# Single and combined replacements in a nanobody against a *Megamonas funiformis* glycosyltransferase

The most distinctive residue of this site is an arginine in a target loop, where a positive charge sits among greasy neighbors. The target is a glycosyltransferase from *Megamonas funiformis*, possibly one domain of it; enzymes of this class transfer sugars. The binder is a nanobody. All structures and binding outcomes here come from computation; none was measured.

Target sequence: LYRKYKPLKETNEYILAIGRSNRDYDWLINEWSEINIKLYIISDEYKPVINIPNNVKIINNISGEEQYPYILGCKLLILPIKDSNICSGDTVLLTAMSFKKTVIITTPSTLAEMYIKDRINGLLVKKTHGELKKLVDMVEKENVNLGELARLSYKKNFSRFVMGKKVGKYIRIDI

Starting nanobody sequence: QVQLQESGGGLVQPGGSLRLSCAASGTGAFRFVVGWYRQAPGKERELVASINRAGDTLYAESVEGRFTISRDNVKNTLYLQMNSLKPEDTAMYYCRDYLTNSWGQGTQVTVSS

Computed backbone of the complex, before any changes:
Amino acid sequence: LYRKYKPLKETNEYILAIGRSNRDYDWLINEWSEINIKLYIISDEYKPVINIPNNVKIINNISGEEQYPYILGCKLLILPIKDSNICSGDTVLLTAMSFKKTVIITTPSTLAEMYIKDRINGLLVKKTHGELKKLVDMVEKENVNLGELARLSYKKNFSRFVMGKKVGKYIRIDI
Amino acid sequence: QVQLQESGGGLVQPGGSLRLSCAASGTGAFRFVVGWYRQAPGKERELVASINRAGDTLYAESVEGRFTISRDNVKNTLYLQMNSLKPEDTAMYYCRDYLTNSWGQGTQVTVSS
């Protein structure tokens, strides 16, 4: 169900955001001004109109399976949803869960409602200033890891979803 | 430091029931998600069920519908009601506090005719 992929050499040294649509990267980067962990944003479409902190890197031209080493190596994956009523990011979320990664998703959002039970298989954060820093600080200080529970949720959801999903995606949504 | 003590294991016939308890002591116990794991001889420890402070739960597929996890946030106690027990449920059962990464010493459950 799977290709064998290796994490980046920087394993466990950065937090990751991936996606081209319905992502509020301006909010994410503004909140990151007080967070001392590296943030990698993989997006071809984000054009920042704000100052980028030294610990934030925007990465282009990484798509499909090329993203898997970044997901495997990250401390956390964050999905900063822009429009709460548009469900996007399913593929990224499910891939991260299948890789036993703890995911933070902004709330409210349709994506979070569909897949995440807060503080069971993932973490929810409001876009209120300071809440992301507080959550990231707690995860880092306490070494919080929900990856095993995230993967269990992934496996259960896929056994009910499985037919019809594209085999070209890394995750086996077809299981 | 957080200390966890499991109890309630024992020998039971197939189809029977047991209720496990896990008492937590120490500063910071049970502030986050807590859960039950089990380990059969020669196998890796596996998740059975977990529950957050709000009462949301997640179960392993092999136990869903038969086991019920619950918690008492006042007493800092975690429970596992195990119904319709099967021989494959035989294992040492462990309580885990995910935030402190604390484990108890386990309680044996044996399902045998």

Numbering runs sequentially along each chain, not by an antibody scheme.

The arginine is target R119. In the starting model, binder F32 in CDR1 packs against it and against target V144 and L146. From CDR2, N52 hydrogen-bonds to the backbone of target D118, D56 lies on K117, and L58 covers I120, L149 and L152. The CDR3 residues R96, Y98 and L99 meet target E148, L149 and E142 respectively. Framework residues contribute too: Y37 hydrogen-bonds to E148, L47 packs on L149 and L152, and E64 forms a salt bridge with K156.

Each candidate below is compared with the reference, meaning the best design so far.

## F32E/S50I

The first candidate changes two loops. F32, in CDR1, covers target R119, V144 and L146; S50, in CDR2, packs on target L149. Glutamate replaces the first and isoleucine the second.

Once F32E/S50I is made, the interaction with the target is predicted to be severely undermined. The reference stays. The model gives no trustworthy placement for either new side chain, so their contacts cannot be read. One plausible reason is that a charged glutamate suits the greasy surface of V144 and L146 poorly, but S50I may share the blame.

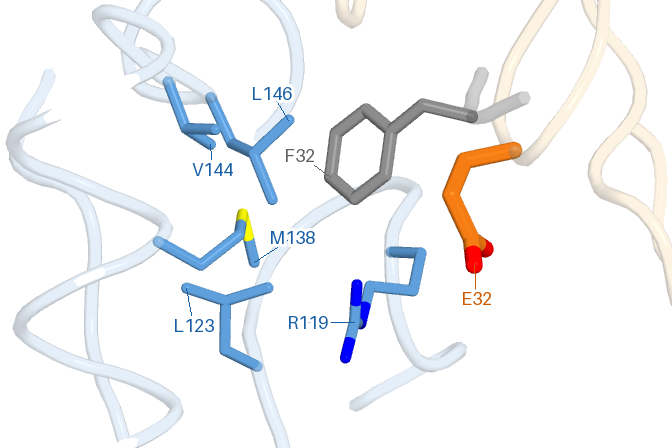
The F32E replacement is shown with the old side chain in gray, the new one in orange and target residues R119, L123, M138, V144 and L146 in blue. Throughout, dashed lines are the polar contacts of just the one model drawn; the text follows the consensus of the predictions, so the two can differ.

## Y98F/L99P

Both replacements fall in CDR3. Y98 packs on target L149, and its neighbor L99 packs on target E142. Phenylalanine keeps the ring of Y98 without its hydroxyl, while proline is a smaller, stiffer stand-in for L99.

The Y98F/L99P variant is likely to bind the target about as well as the reference, which is retained. F98 still packs on L149. P99 only grazes E142 and N143, but binder R31 gains a salt bridge with E142, which may offset the weaker contact.

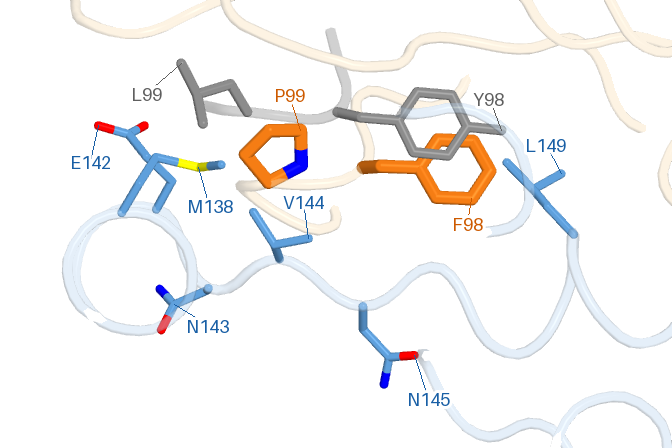
The Y98F and L99P replacements are shown near target residues E142, N143 and L149.

## F32Y/Y98L/L99N

This candidate starts again from F32 on R119, V144 and L146, Y98 on L149, and L99 on E142. Tyrosine adds a hydroxyl at position 32, leucine removes the ring at 98, and asparagine brings a polar amide to 99.

Assuming the binder acquires F32Y/Y98L/L99N, the complex with the target is predicted to be far less stable, and the reference is unchanged. None of the three side chains is placed with confidence. Loss of the aromatic ring at 98 is a possible cause, but the three changes cannot be separated.

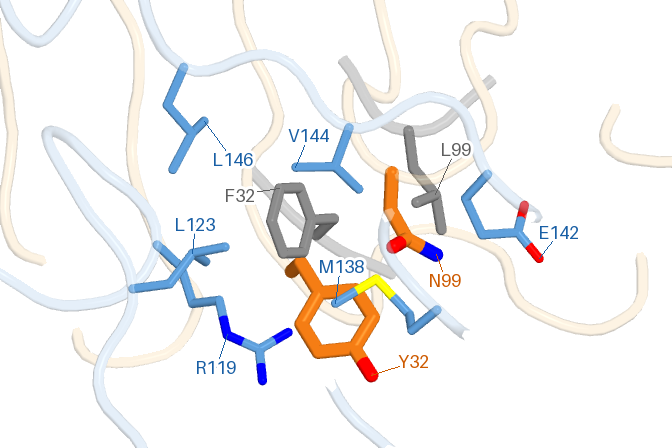
The F32Y and L99N replacements are shown with target residues R119, E142, V144 and L146.

## L58S/R96H

L58, in CDR2, packs on target I120, L149 and L152. R96, in CDR3, forms a salt bridge with target E148. Serine shortens the first side chain and makes it polar; histidine replaces the second and is mostly uncharged at neutral pH.

In computed models of the complex, the L58S/R96H variant binds less favorably than the reference, which carries on. Neither replacement has a dependable position. Serine is probably too small to cover the surface that L58 occupied, though the effect of R96H is not isolated.

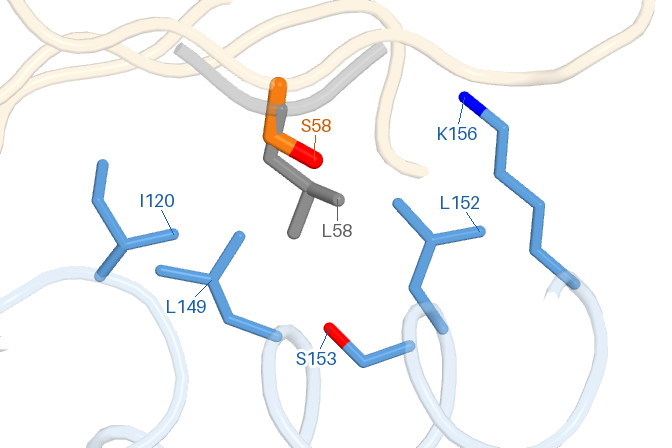
The L58S replacement is shown beside target residues I120, L149, L152 and S153.

## R31L/D56S

R31, in CDR1, has no steady contact with the target in the reference. D56, in CDR2, packs on target K117. Leucine takes the place of the arginine, and serine that of the aspartate.

Introducing R31L/D56S is predicted to lower binding to the target sharply; the reference remains in place. The model does not settle on a pose for either residue. Serine offers K117 less to pack against than aspartate does, but that alone seems a thin explanation for so large a drop, and R31L may matter as well.

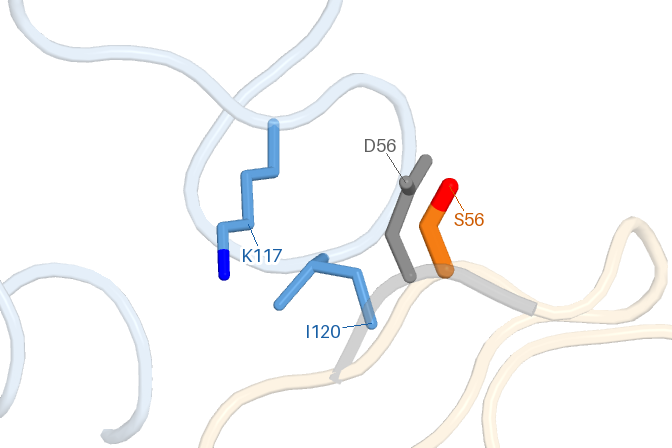
The D56S replacement is shown near target residues K117 and I120.

## F32W/Y59Q/Y98F

Here F32, on target R119, V144 and L146, becomes tryptophan, a larger aromatic. Y59, in CDR2, becomes glutamine; its contact is a hydrogen bond from its own backbone to target K156. Y98, on target L149, becomes phenylalanine.

With F32W/Y59Q/Y98F on the binder, predicted binding is up versus the reference, and this candidate becomes the new reference. W32 packs on R119, L123, L135, M138 and V144, a broader set than before, though L146 drops out. Q59 keeps the backbone bond and F98 stays on L149. The larger ring at 32 may help by covering more nonpolar surface, but the gain belongs to the trio.

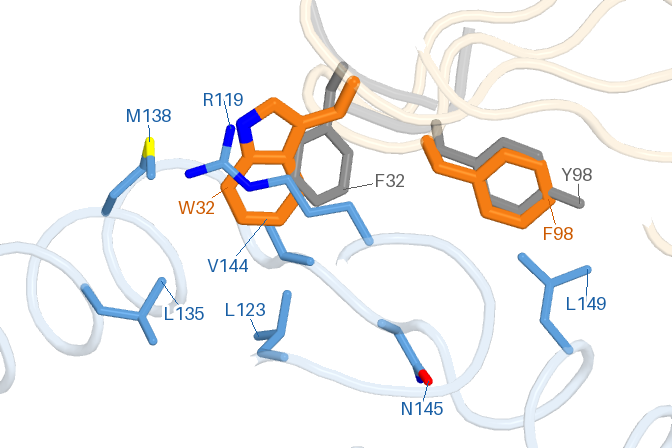
The F32W and Y98F replacements are shown with target residues R119, L123, L135, M138, V144 and L149.

## I51V/L58Q/R96K

I51, in CDR2, makes only slight contact with target I120, and valine trims it a little. L58 lies on target I120, L149, L152 and S153, and glutamine gives it a polar end. R96, in its salt bridge with target E148, becomes lysine, which keeps the positive charge.

Once I51V/L58Q/R96K is made, the interaction with the target is predicted to be strengthened, and the candidate is carried forward. Q58 hydrogen-bonds to S153 and to the backbones of I120 and L149, while still packing on I120 and L152. K96 loses steady contact with the target, but binder N101 gains hydrogen bonds to the backbones of E142 and N143. These new polar contacts may outweigh the lost salt bridge.

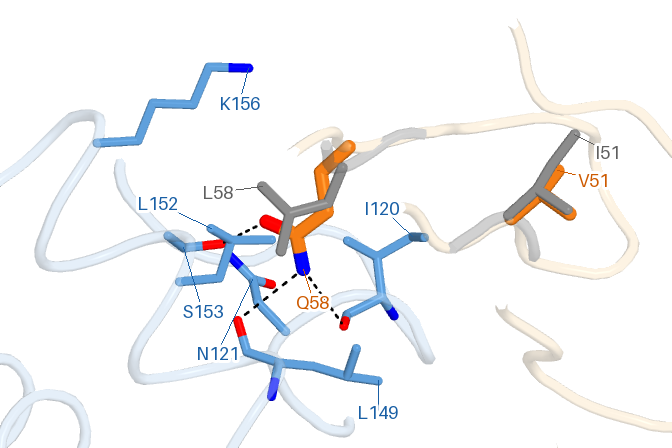
The I51V and L58Q replacements are shown near target residues I120, L149, L152 and S153.

## W32F/S50G

W32 packs on target R119, L123, L135, M138 and V144; this candidate returns the position to phenylalanine. S50, which lightly touches target I120 and L149, becomes glycine and so loses its side chain.

The W32F/S50G variant is likely to bind the target more avidly than the reference, and it takes over that role. F32 packs on R119, L123, V144 and L146, and G50 keeps its light touch. Binder V33 now packs on I120 and L146 instead of L149, and L47 adds E148. Against this, Q58 loses its bond to the L149 backbone, and the backbone bond from Q59 to K156 disappears. A small residue at 50 may let the neighboring side chains settle closer, although the mixed contacts do not prove it.

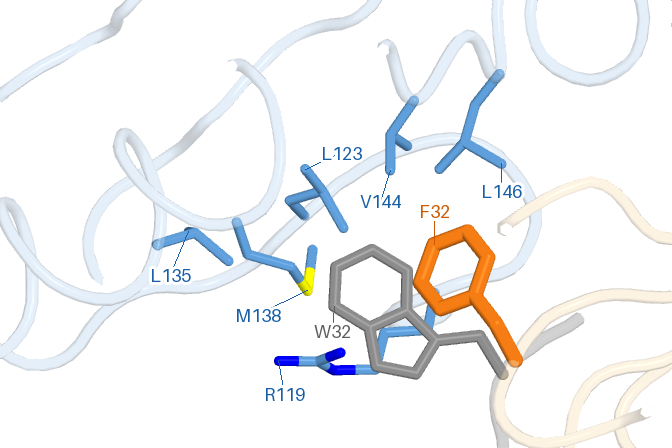
The W32F replacement is shown with target residues R119, L123, L135, M138, V144 and L146.

## Q58L/L99K

Q58 packs on target L149, L152 and S153, and leucine is restored there. L99, which packs on target E142, becomes lysine, swapping a nonpolar side chain for a positively charged one.

Assuming the binder acquires Q58L/L99K, the complex with the target is predicted to be more stable, and this candidate becomes the reference. L58 holds the same three target residues as Q58 did. K99 forms a salt bridge with E142, F32 adds M138, and V33 gives up L146. The pairing of opposite charges at E142 is the likeliest source of the gain, though Q58L is not tested apart from it.

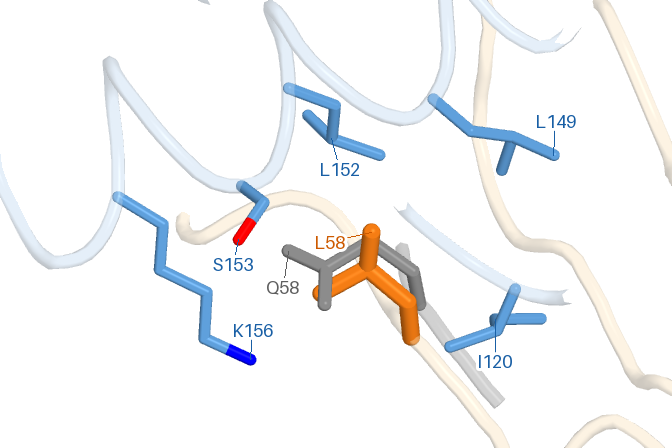
The Q58L replacement is shown beside target residues I120, L149, L152 and S153.

## F32R/G50E/V51A

F32 now packs on target R119, L123, M138, V144 and L146. G50 lightly touches I120 and L149, and V51 brushes I120. Arginine, glutamate and alanine replace them in turn.

In computed models of the complex, the F32R/G50E/V51A variant binds far less favorably than the reference, which is kept. No new side chain has a reliable pose. Arginine at 32 would bring a second positive charge toward R119 and into nonpolar surroundings, a plausible penalty, but the other two changes are not ruled out.

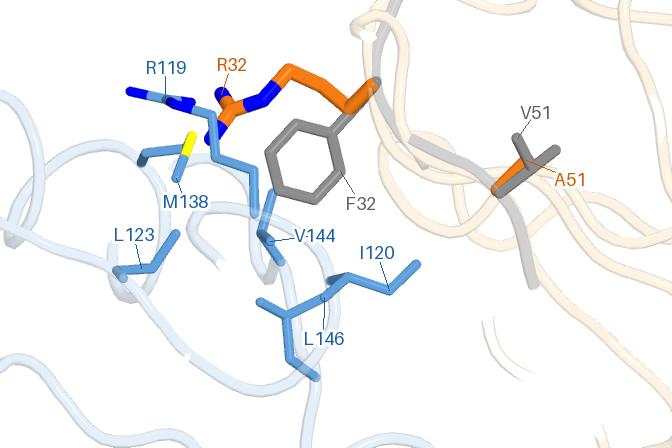
The F32R and V51A replacements are laid onto the earlier design's pose near target residues R119, I120, L123, M138, V144 and L146.

## G50H/V51S/N52G

All three replacements are consecutive in CDR2. G50 and V51 make light contact with target I120, and G50 also touches L149. N52 hydrogen-bonds through its side chain to the backbone of D118 and packs on R119 and I120. They become histidine, serine and glycine.

Introducing G50H/V51S/N52G is predicted to lower binding to the target by a large margin, so the reference stands. The new contacts cannot be assigned with confidence. Glycine has no side chain with which to replace the N52 hydrogen bond, which probably contributes.

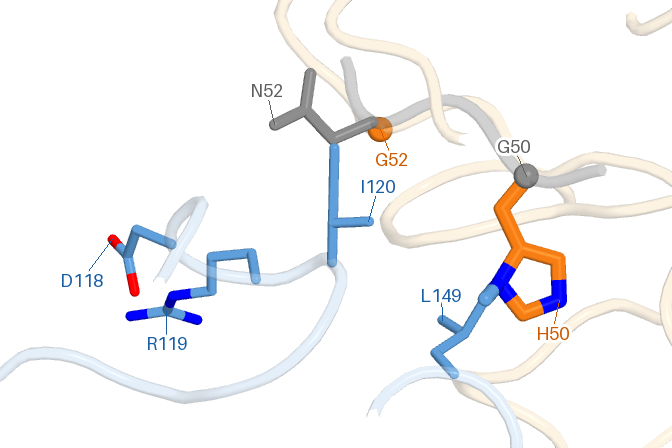
The G50H and N52G replacements are shown with target residues D118, R119, I120 and L149.

## V51F/N52F

V51 brushes target I120, while N52 holds the D118 backbone and packs on R119 and I120. Phenylalanine replaces both.

With V51F/N52F on the binder, predicted binding is down steeply versus the reference, which does not change. Neither ring is placed reliably. Phenylalanine cannot make the side-chain hydrogen bond of N52, and two bulky rings may also crowd the loop; the pair does not say which matters more.

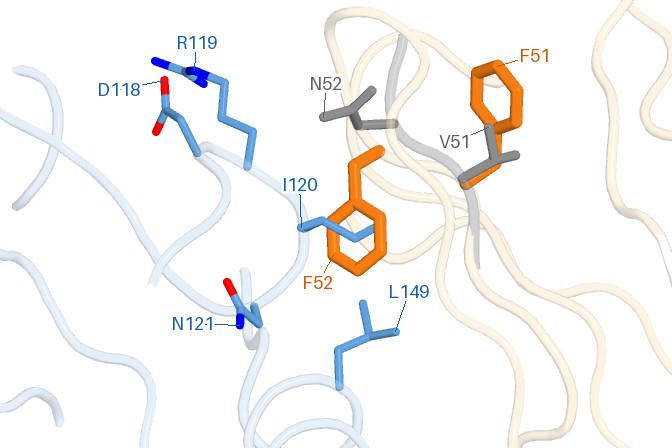
The V51F and N52F replacements are laid onto the earlier design's pose near target residues D118, R119, I120, N121 and L149.

## L58F/F98R

L58 packs on target L149, L152 and S153, and F98 packs on L149 from CDR3. Phenylalanine replaces the leucine, and arginine replaces the phenylalanine.

Once L58F/F98R is made, the interaction with the target is predicted to be badly undermined, and the reference holds. The model leaves both side chains without a confident position. A charged arginine is a poor match for nonpolar L149, a likely factor, while the share due to L58F stays unknown.

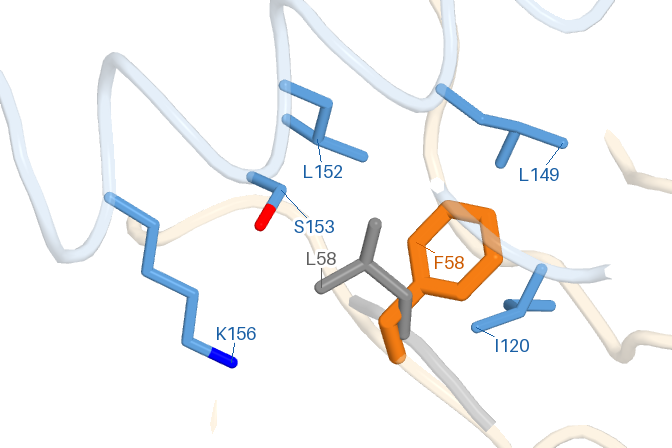
The L58F replacement is laid onto the earlier design's pose near target residues I120, L149, L152, S153 and K156.

## G50V/F98L

G50 lightly touches target I120 and L149, and F98 packs on L149. Valine adds bulk at 50; leucine keeps 98 nonpolar but removes its ring.

The G50V/F98L variant is likely to bind the target far less avidly than the reference, which is retained. V50 packs on I120 and L149, and L98 stays on L149, so the direct contacts look sound. Elsewhere, F32 loses M138 and Y37 loses its hydrogen bond and packing with E148. Those losses may reflect a shifted fit, but the contacts do not fully explain so large a fall.

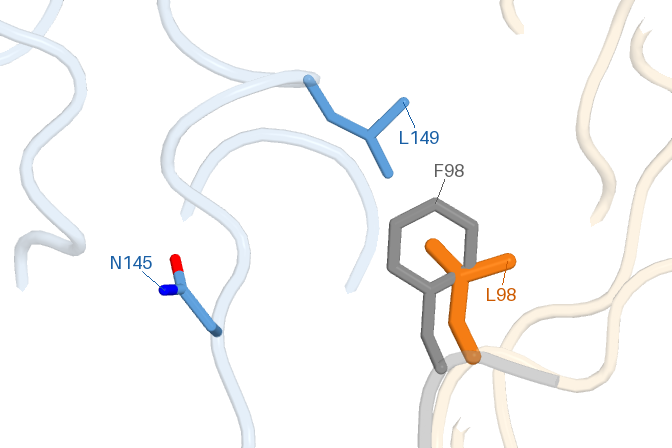
The F98L replacement is shown near target residues N145 and L149.

## N52T/Q59Y/K99L

N52 hydrogen-bonds to the D118 backbone and packs on target R119 and I120. Q59 reaches target K156 through its own backbone, and K99 forms a salt bridge with target E142. Threonine, tyrosine and leucine replace them.

Assuming the binder acquires N52T/Q59Y/K99L, the complex with the target is predicted to be far less stable, and the reference is not replaced. T52 packs only on I120, L99 packs on E142 without a salt bridge, and F32 loses M138. Y59 keeps the backbone bond. The lost polar contacts at 52 and 99 are the likely reason, in proportions that remain open.

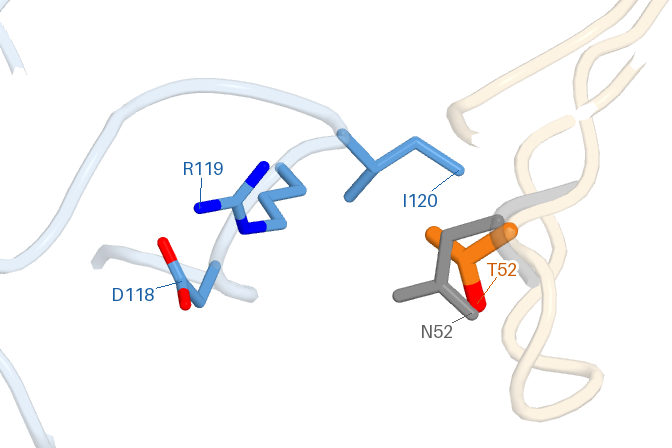
The N52T replacement is shown with target residues D118, R119 and I120.

## D56F/L58M/Q59N

Three CDR2 residues change together. D56 packs on target K117, L58 on L149, L152 and S153, and Q59 uses its backbone to bond with K156. Phenylalanine, methionine and asparagine take their places.

In computed models of the complex, the D56F/L58M/Q59N variant binds about as favorably as the reference, which is kept. Every listed contact survives: F56 on K117, M58 on the same three residues, and N59 through its backbone. Methionine is, like leucine, flexible and nonpolar, which fits the unchanged result.

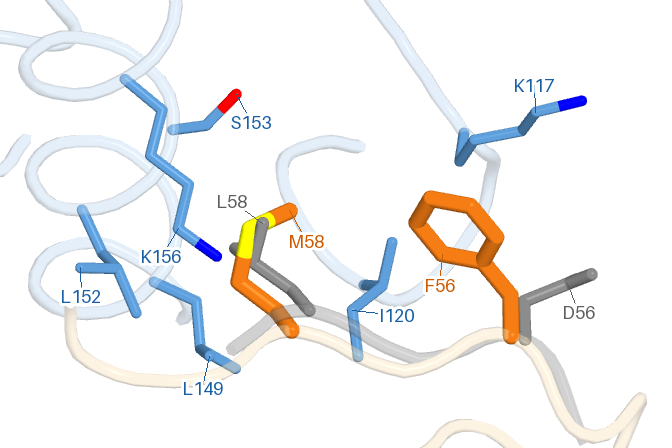
The D56F and L58M replacements are shown with target residues K117, I120, L149, L152 and S153.

## The final design

The best design overall is the Q58L/L99K candidate. Relative to the starting nanobody it carries S50G, I51V, Y59Q, R96K, Y98F and L99K, with F32 and L58 back at their original identities. Its binding is predicted to be far better than that of the start, and its modelled interface is confident.

Final nanobody sequence: QVQLQESGGGLVQPGGSLRLSCAASGTGAFRFVVGWYRQAPGKERELVAGVNRAGDTLQAESVEGRFTISRDNVKNTLYLQMNSLKPEDTAMYYCKDFKTNSWGQGTQVTVSS

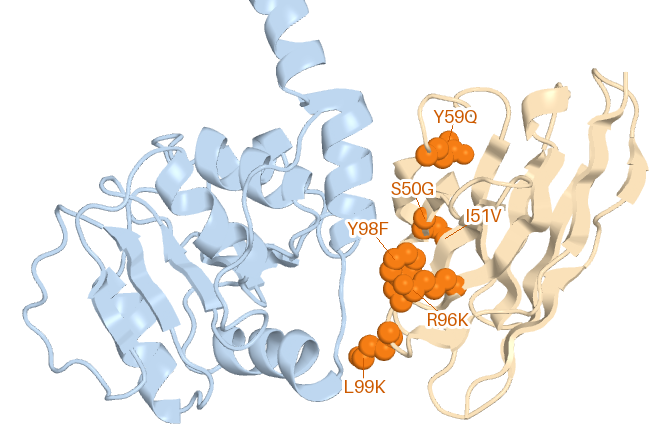
The whole final complex is shown with the target in pale blue, the binder in pale orange and the side chains that differ from the start as orange spheres.

## What this target wants from a binder

The predictions favor a large, nonpolar aromatic at binder position 32, against target R119, L123, V144 and L146. Phenylalanine and tryptophan both appear in improved designs; glutamate, arginine and tyrosine appear only in much weaker ones, always with other changes. At 98, phenylalanine suits target L149, while leucine and arginine accompany large losses.

In CDR2, N52 looks worth keeping for its bond to the D118 backbone: glycine, phenylalanine and threonine all coincide with steep declines. Position 50 appears to want something very small, since isoleucine, valine, glutamate and histidine all sit in failing combinations. Valine at 51 is the safest choice tried. Position 58 accepts leucine, methionine or glutamine over L149 and L152, but serine and phenylalanine are doubtful. Position 59 is more forgiving, because its bond to K156 comes from the backbone.

At 99, a positive charge facing E142 is favored, and lysine is the residue that supplies it. Lysine at 96 is acceptable even without steady contact. Position 56 tolerates phenylalanine over K117, whereas serine remains suspect.

The things to avoid are charge against the nonpolar patches, bulk at position 50 and loss of the N52 hydrogen bond. Because every candidate combined replacements, these are preferences to test one at a time, not settled rules.